# Refining a minibinder against an actinomycete NUDIX hydrolase

The target is a NUDIX hydrolase from Actinomycetes. Its binding site combines loops rich in charged side chains with strands bearing small and hydrophobic ones.

Target sequence: MTTTDDYATYIASLPRVLAGAAALFRDERGRVLLVEPNYREGWALPGGTIESDRGESPRTAARRESAEEIGLDLPLGRLLAVDWSLGPGRPPLAAYLYDGGVLDAAQLASIRLQEEELLSWKLVEPAELPRYLLGSLGLRAQEACRVLESGEGTVELENGRRPQTT

Starting binder, 74 residues: SDLYEELREIFEDEDFSDATKRYLKEIFPDKEKMQDFLYRQYKKIIGDGSLSFEEKVREYVEVAKKYHRKLLTQ

The two are predicted to dock like this:
Amino acid sequence: MTTTDDYATYIASLPRVLAGAAALFRDERGRVLLVEPNYREGWALPGGTIESDRGESPRTAARRESAEEIGLDLPLGRLLAVDWSLGPGRPPLAAYLYDGGVLDAAQLASIRLQEEELLSWKLVEPAELPRYLLGSLGLRAQEACRVLESGEGTVELENGRRPQTT
Amino acid sequence: SDLYEELREIFEDEDFSDATKRYLKEIFPDKEKMQDFLYRQYKKIIGDGSLSFEEKVREYVEVAKKYHRKLLTQ
Repeated sequence: MTTTDDYATYIASLPRVLAGAAALFRDERGRVLLVEPNYREGWALPGGTIESDRGESPRTAARRESAEEIGLDLPLGRLLAVDWSLGPGRPPLAAYLYDGGVLDAAQLASIRLQEEELLSWKLVEPAELPRYLLGSLGLRAQEACRVLESGEGTVELENGRRPQTT
Repeated sequence: SDLYEELREIFEDEDFSDATKRYLKEIFPDKEKMQDFLYRQYKKIIGDGSLSFEEKVREYVEVAKKYHRKLLTQ
């Protein structure tokens, strides 16, 4: 009997997309919370891989990764951006970016970094994000800041930029 | 790819620390921070006297997969 094996083989042959989720936390001055990984170049937002093979949703992943990385288990706000990110040598990435909310001084003082992976954290002005967040990640974060400022709905992005519609 | 078998071969090499470094440079040629990080994880795992050989290989494979995924989904 190979019907189950045939179906699994077929599913495994379908095109693949990577999925990631992150949260945009700010302080009361509007500066964005970044973390400094010890395993890659550049800084990052709290976030990581969506464990879709275990049924995890993007929102759940963003919250779980935030709690793991900075020690704050907070409900997230609305979805700010979805970025279709292309890169060499990998499938497309669907990157979800949620509103982490505004952290007060007590919450910032309570940050506890995941020491195995993270070296430090920093609050960065939105205009300076591309200096810390490399590639489309920096553009994505800046667009999310603009979405919050404008009050517009969730933005669609391609490599961190709004798509050309005409 | 059969990452588990490749790592078992490295762990069985007489100079397995150097073999591990060479392997990491082969799969991450332009990612020095990832190479350094995974090598540090390797050293912690091989130094853990509470783990059997098989447990060491399995644990390292899972760590390598985890952080490679984190690299790709940022």

All structures here are computed, and every outcome is a prediction from a modelled interface, not a measurement.

The binder engages mainly through helices 3 and 4. Its K33, M34, F37, Y67 and K70 surround target Y39, while its lysines form salt bridges with target glutamates, including E41, E116 and E117. Near the C-terminus, binder L72 and T73 reach the target's strands.

## Mutant 1: E14P/I45T/A64V/Y67F

E14P/I45T/A64V/Y67F is computed to be strongly unfavorable. Binder Y67, in helix 4, loses the hydroxyl available for its hydrogen bond to target E117. The other positions had no lasting target contact, though their swaps could disturb the fold. No reliable binding pose emerges, so the cause remains open.

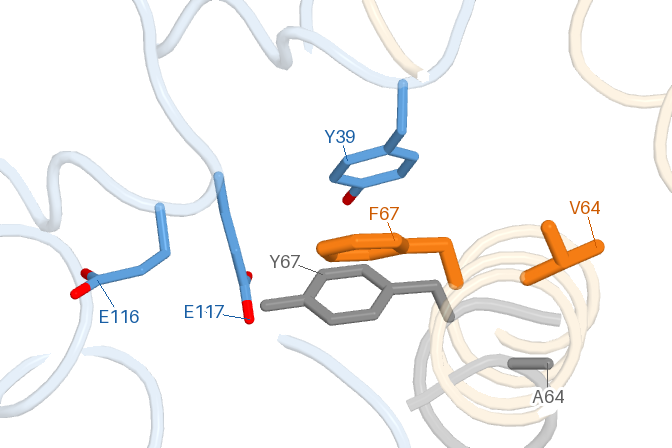
Y67F and A64V near target Y39, E116 and E117, with old side chains gray, new ones orange and target residues blue. Dashes in these pictures mark polar contacts in a single prediction; the text follows the consensus of the predictions, so the two can differ.

## Mutant 2: I10V/F37Y/Y67F/R69L

With I10V/F37Y/Y67F/R69L, the modelled interface improves on the start. In helix 3, binder Y37 keeps the packing against target Y39 and adds a hydrogen bond to target E117. Binder F67 gives up its own bond to E117 but stays against Y39. In effect, the hydroxyl moves between helices, which may explain why Y67F is tolerated here.

Binder L69 rests against target T49, where arginine made a backbone hydrogen bond, and V10 lies outside the interface. Binder R40 gains a hydrogen bond to target N38, binder Q74 gains one to target R40, and binder L71 reaches Y39. Salt bridges from binder K66 to target E117, and from binder K70 to target E65 and E69, disappear. No swap can be credited alone, and all four are carried forward as the best design so far.

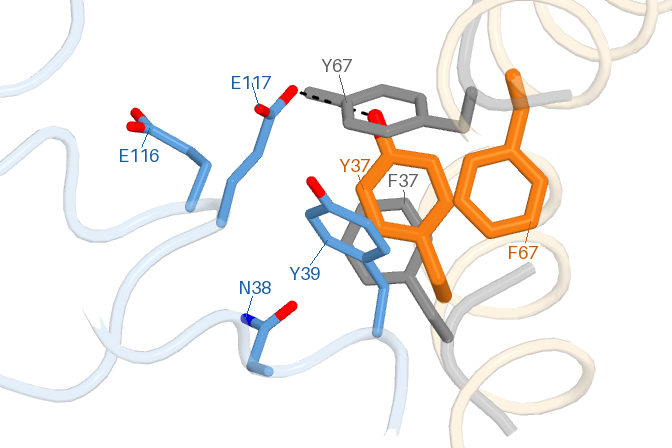
F37Y and Y67F beside target N38, Y39, E116 and E117.

## Mutant 3: K33R/M34Y/F67H/L72A

K33R/M34Y/F67H/L72A brings a large predicted loss against the best design so far. The binder cannot be placed with confidence, leaving only the old contacts as clues. Alanine probably cannot replace the packing of binder L72 against target L18 and R90, and histidine offers target Y39 a smaller, more polar ring. The helix 3 swaps add bulk beside that same tyrosine.

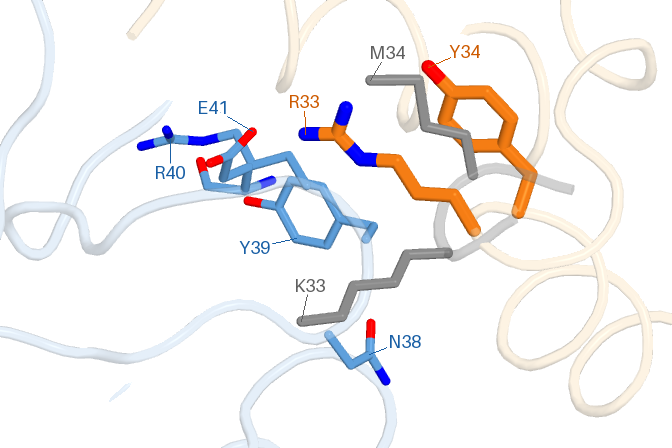
K33R and M34Y along target N38, Y39, R40 and E41.

## Mutant 4: R40H/T73I

Under R40H/T73I, the modelled interface deteriorates sharply, and the pose becomes uncertain. Histidine may be too short to keep the hydrogen bond from binder R40 to target N38. Isoleucine retains the branched shape of binder T73 but lacks a hydroxyl to offer its hydrogen-bonding partner, target T49.

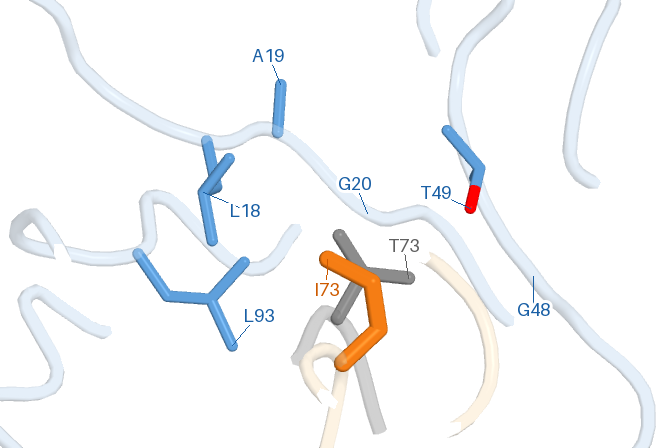
T73I among target L18, G48, T49 and L93.

## Mutant 5: R40N/Q74W

The pair R40N/Q74W is computed to be highly unfavorable. The binder's terminal Q74 had hydrogen-bonded to target Y39 and R40, a role that bulky tryptophan seems poorly shaped to fill. Asparagine also shortens the binder's reach toward target N38. Without a dependable pose, both explanations are tentative.

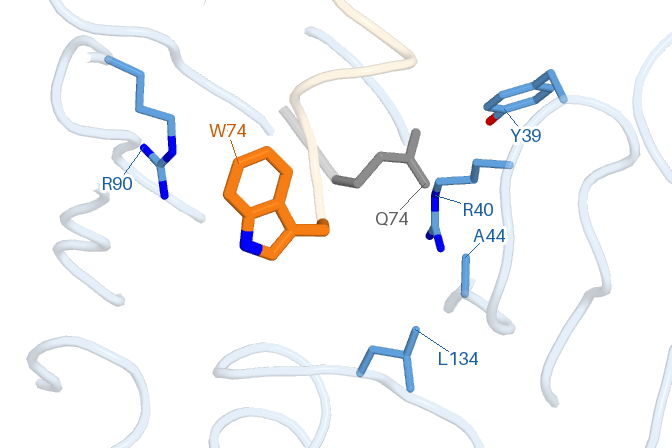
Q74W near target Y39, R40, A44 and R90.

## Mutant 6: R40Y/K70E/L71M/T73V

A large predicted loss follows R40Y/K70E/L71M/T73V. Binder K70 had formed a salt bridge with target E117. Glutamate instead hydrogen-bonds to target T49 and lies near target E65, where like charges probably repel.

Binder Y40 loses the bond to target N38, and binder M71 keeps target Y39 but leaves target R40. Binder V73 packs against target G48, T49 and L93 without threonine's hydrogen bond. Although binder Y37 now touches target E116, binder K33 loses much of its packing, so the disturbance extends beyond the swapped positions.

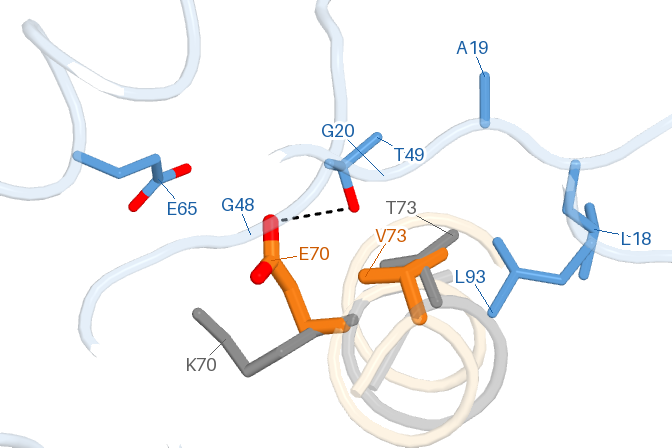
T73V and K70E with target G48, T49, E65 and L93.

## Mutant 7: K33R/Y37H/K44S/L69H

K33R/Y37H/K44S/L69H is computed to be very unfavorable and yields no trustworthy pose. Histidine may not span the distance from binder position 37 to target E117, while arginine keeps the charge of binder K33 but changes its shape. Binder K44 only grazed target E116, and L69H makes the contact with target T49 more polar.

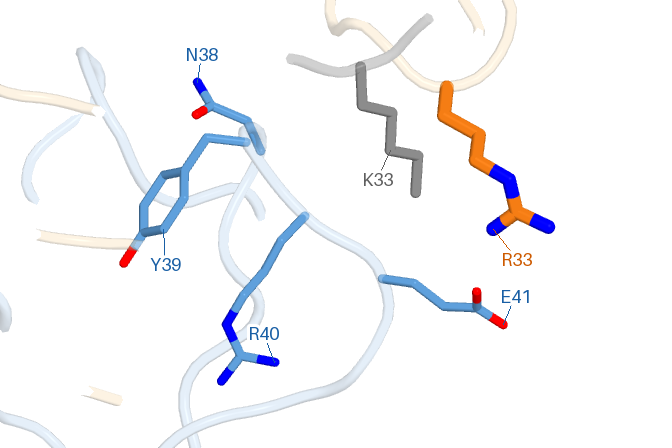
K33R beside target N38, Y39, R40 and E41.

## Mutant 8: Y37R/L69R/K70R/T73V

The modelled interface deteriorates greatly with Y37R/L69R/K70R/T73V. Extra arginines might seem suited to the target's glutamates, yet no convincing complex results. Plausible costs are the loss of the binder's Y37 ring against target Y39 and of its T73 hydroxyl beside target T49.

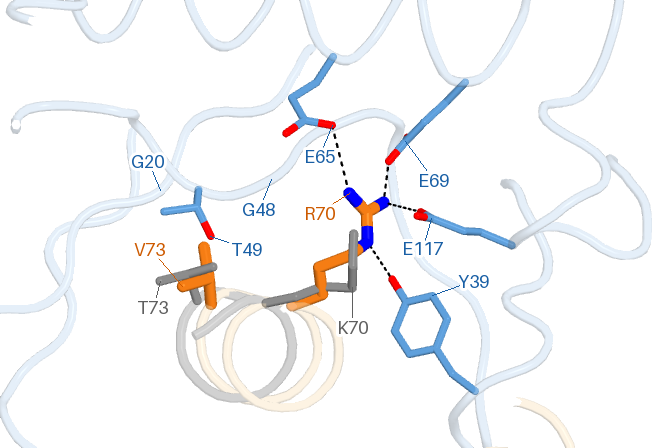
K70R and T73V near target Y39, T49, E65, E69 and E117.

## Mutant 9: K33F/K44Y

K33F/K44Y gives a steep predicted loss. Both swaps replace helix 3 lysines with aromatic rings near acidic target residues. Binder K33 had a salt bridge with target E41, whereas K44 only brushed target E116, so the first may matter more. The new pose is too uncertain to tell.

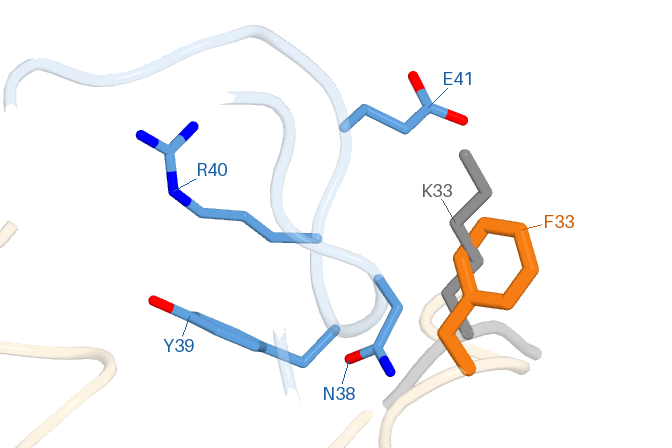
K33F next to target N38, Y39, R40 and E41.

## Mutant 10: M34Y/K44G/F67Y/L69A

M34Y/K44G/F67Y/L69A is computed to be strongly unfavorable, with no well-defined pose. Binder M34 bonded to target Y39 backbone to backbone, which tyrosine could in principle also do. Glycine may destabilize helix 3, and alanine offers target T49 less surface. Restoring binder Y67 alongside Y37 could also crowd target E117.

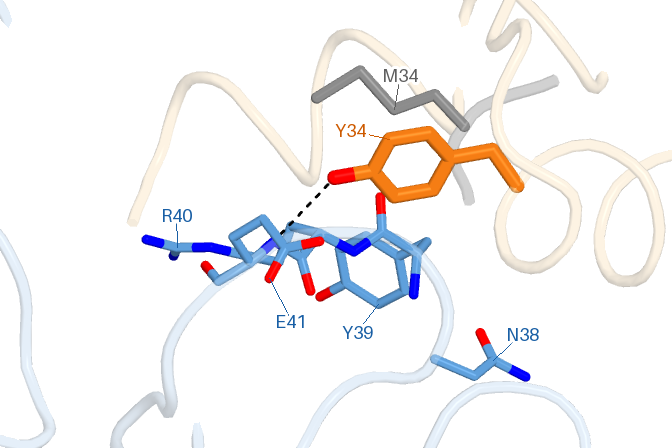
M34Y alongside target N38, Y39, R40 and E41.

## Mutant 11: K33S/F67L/L69F/Q74D

For K33S/F67L/L69F/Q74D, the predicted loss is large and the binder's placement unresolved. Serine cannot form the salt bridge with target E41, leucine removes a ring from beside target Y39, and phenylalanine adds bulk at target T49. Aspartate might attract target R40, but any such benefit fails to rescue the combination.

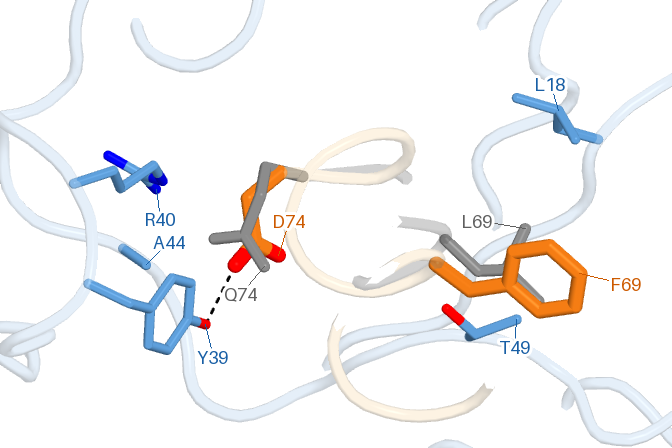
Q74D and L69F with target Y39, R40 and T49.

## Mutant 12: R8K/Y42F

R8K/Y42F is computed to be favorable. Neither binder position, 8 in helix 1 or 42 in helix 3, touches the target consistently before or after, so the contacts do not explain the gain. These conservative swaps might help the binder hold its shape. Both are kept, and this mutant becomes the best design so far.

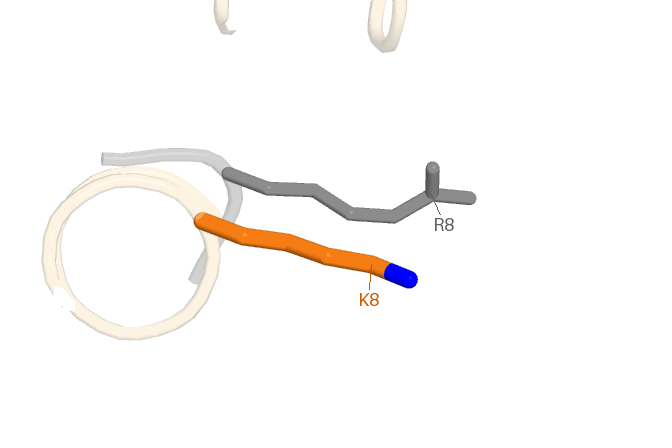
R8K, with no target residue near enough to draw.

## Mutant 13: K33A/R40K/K70L/L71W

Relative to mutant 12, K33A/R40K/K70L/L71W produces a large predicted loss and no credible pose. The binder gives up the lysines that paired with target E41 and E117, a likely cost. Its partner for target N38 also shortens, and tryptophan may overfill the space beside target Y39 and R40.

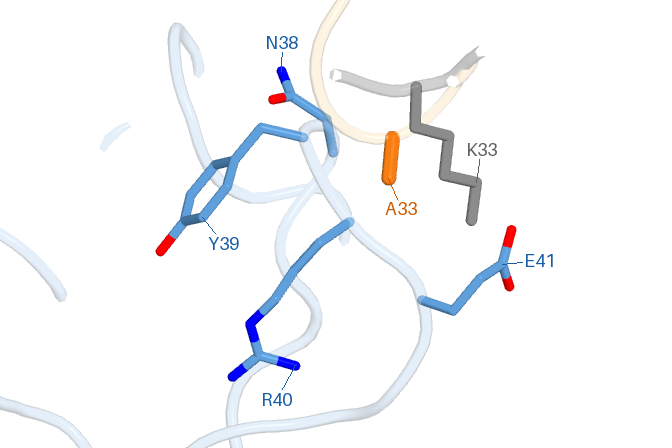
K33A, overlaid on the earlier design's pose, near target N38, Y39, R40 and E41.

## Mutant 14: F67M/K70L

With F67M/K70L, the modelled interface deteriorates severely. Both new helix 4 side chains still lie against target Y39, and binder M34 joins them. However, target E117 loses its salt bridge with binder K70 and its hydrogen bond with binder Y37, while binder K33 leaves target N38. Hydrophobic packing apparently does not make up for these losses.

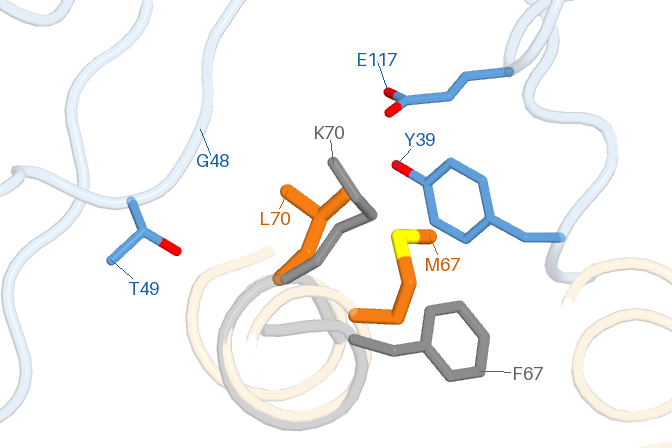
K70L and F67M beside target Y39, G48, T49 and E117.

## Mutant 15: Y37I/K70I/T73Y/Q74G

Y37I/K70I/T73Y/Q74G is computed to be highly unfavorable. Neither isoleucine can supply the polar contacts that held target E117. Tyrosine may be too large beside target T49 and L93, and glycine has no side chain to offer target Y39 or R40. No reliable pose is available to check these inferences.

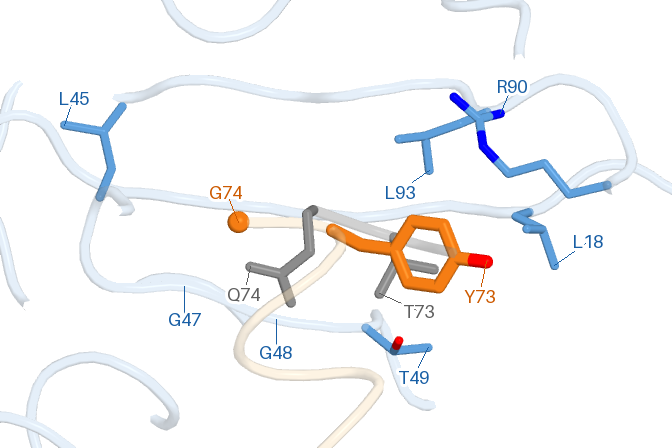
T73Y and Q74G among target L18, T49, R90 and L93.

## Mutant 16: M34L/R40N/K70V/L71F

M34L/R40N/K70V/L71F leads to a heavy predicted loss, leaving the binding geometry in doubt. Valine removes the charge facing target E117, and asparagine may fall short of target N38. The other swaps reshape hydrophobic side chains beside target Y39 and could also contribute.

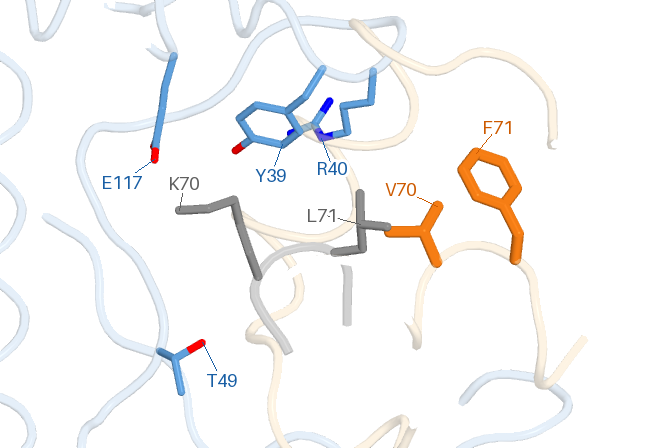
K70V and L71F, superimposed on the earlier design's pose, with target Y39, R40, T49 and E117.

## What the target wants from a binder

The best design overall is mutant 12: SDLYEELKEVFEDEDFSDATKRYLKEIFPDKEKMQDYLYRQFKKIIGDGSLSFEEKVREYVEVAKKFHLKLLTQ

It carries R8K/I10V/F37Y/Y42F/Y67F/R69L, and its confidently modelled interface represents a large predicted gain over the start.

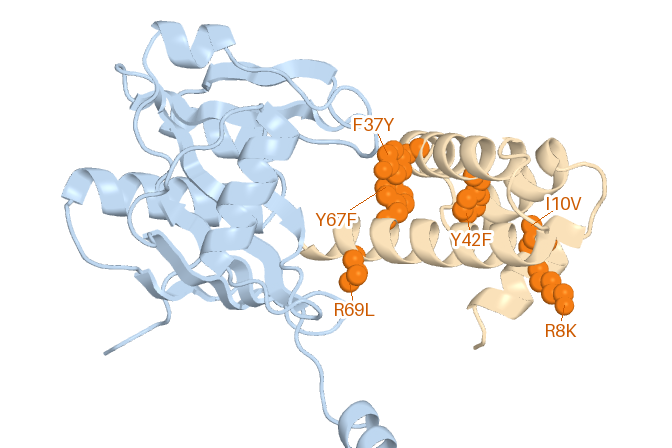
The final complex, with the target pale blue, the binder pale orange and side chains that differ from the start as orange spheres.

The predictions favor enclosing target Y39 while giving target E117 polar partners. On the binder, this means tyrosine at 37 for both packing and hydrogen bonding, phenylalanine at 67, lysine at 70 for the salt bridge, and leucine at 71. Binder K33 and K44 complement target E41 and E116. Hydrogen bonds from the binder's M34 backbone, long R40 and polar Q74 secure the loop around Y39.

At the target's strands, the favored binder has a small hydroxyl-bearing T73 against T49 and L93, and a hydrophobic L72 against L18 and nearby R90. In the final model, binder L69 meets target T49 through a backbone hydrogen bond.

The predictions disfavor combinations that remove or reverse the interface lysines' charges, replace hydrogen-bonding groups with hydrophobic ones, or put bulky rings near the C-terminus. Because every mutant combines swaps, these preferences for individual positions remain inferences.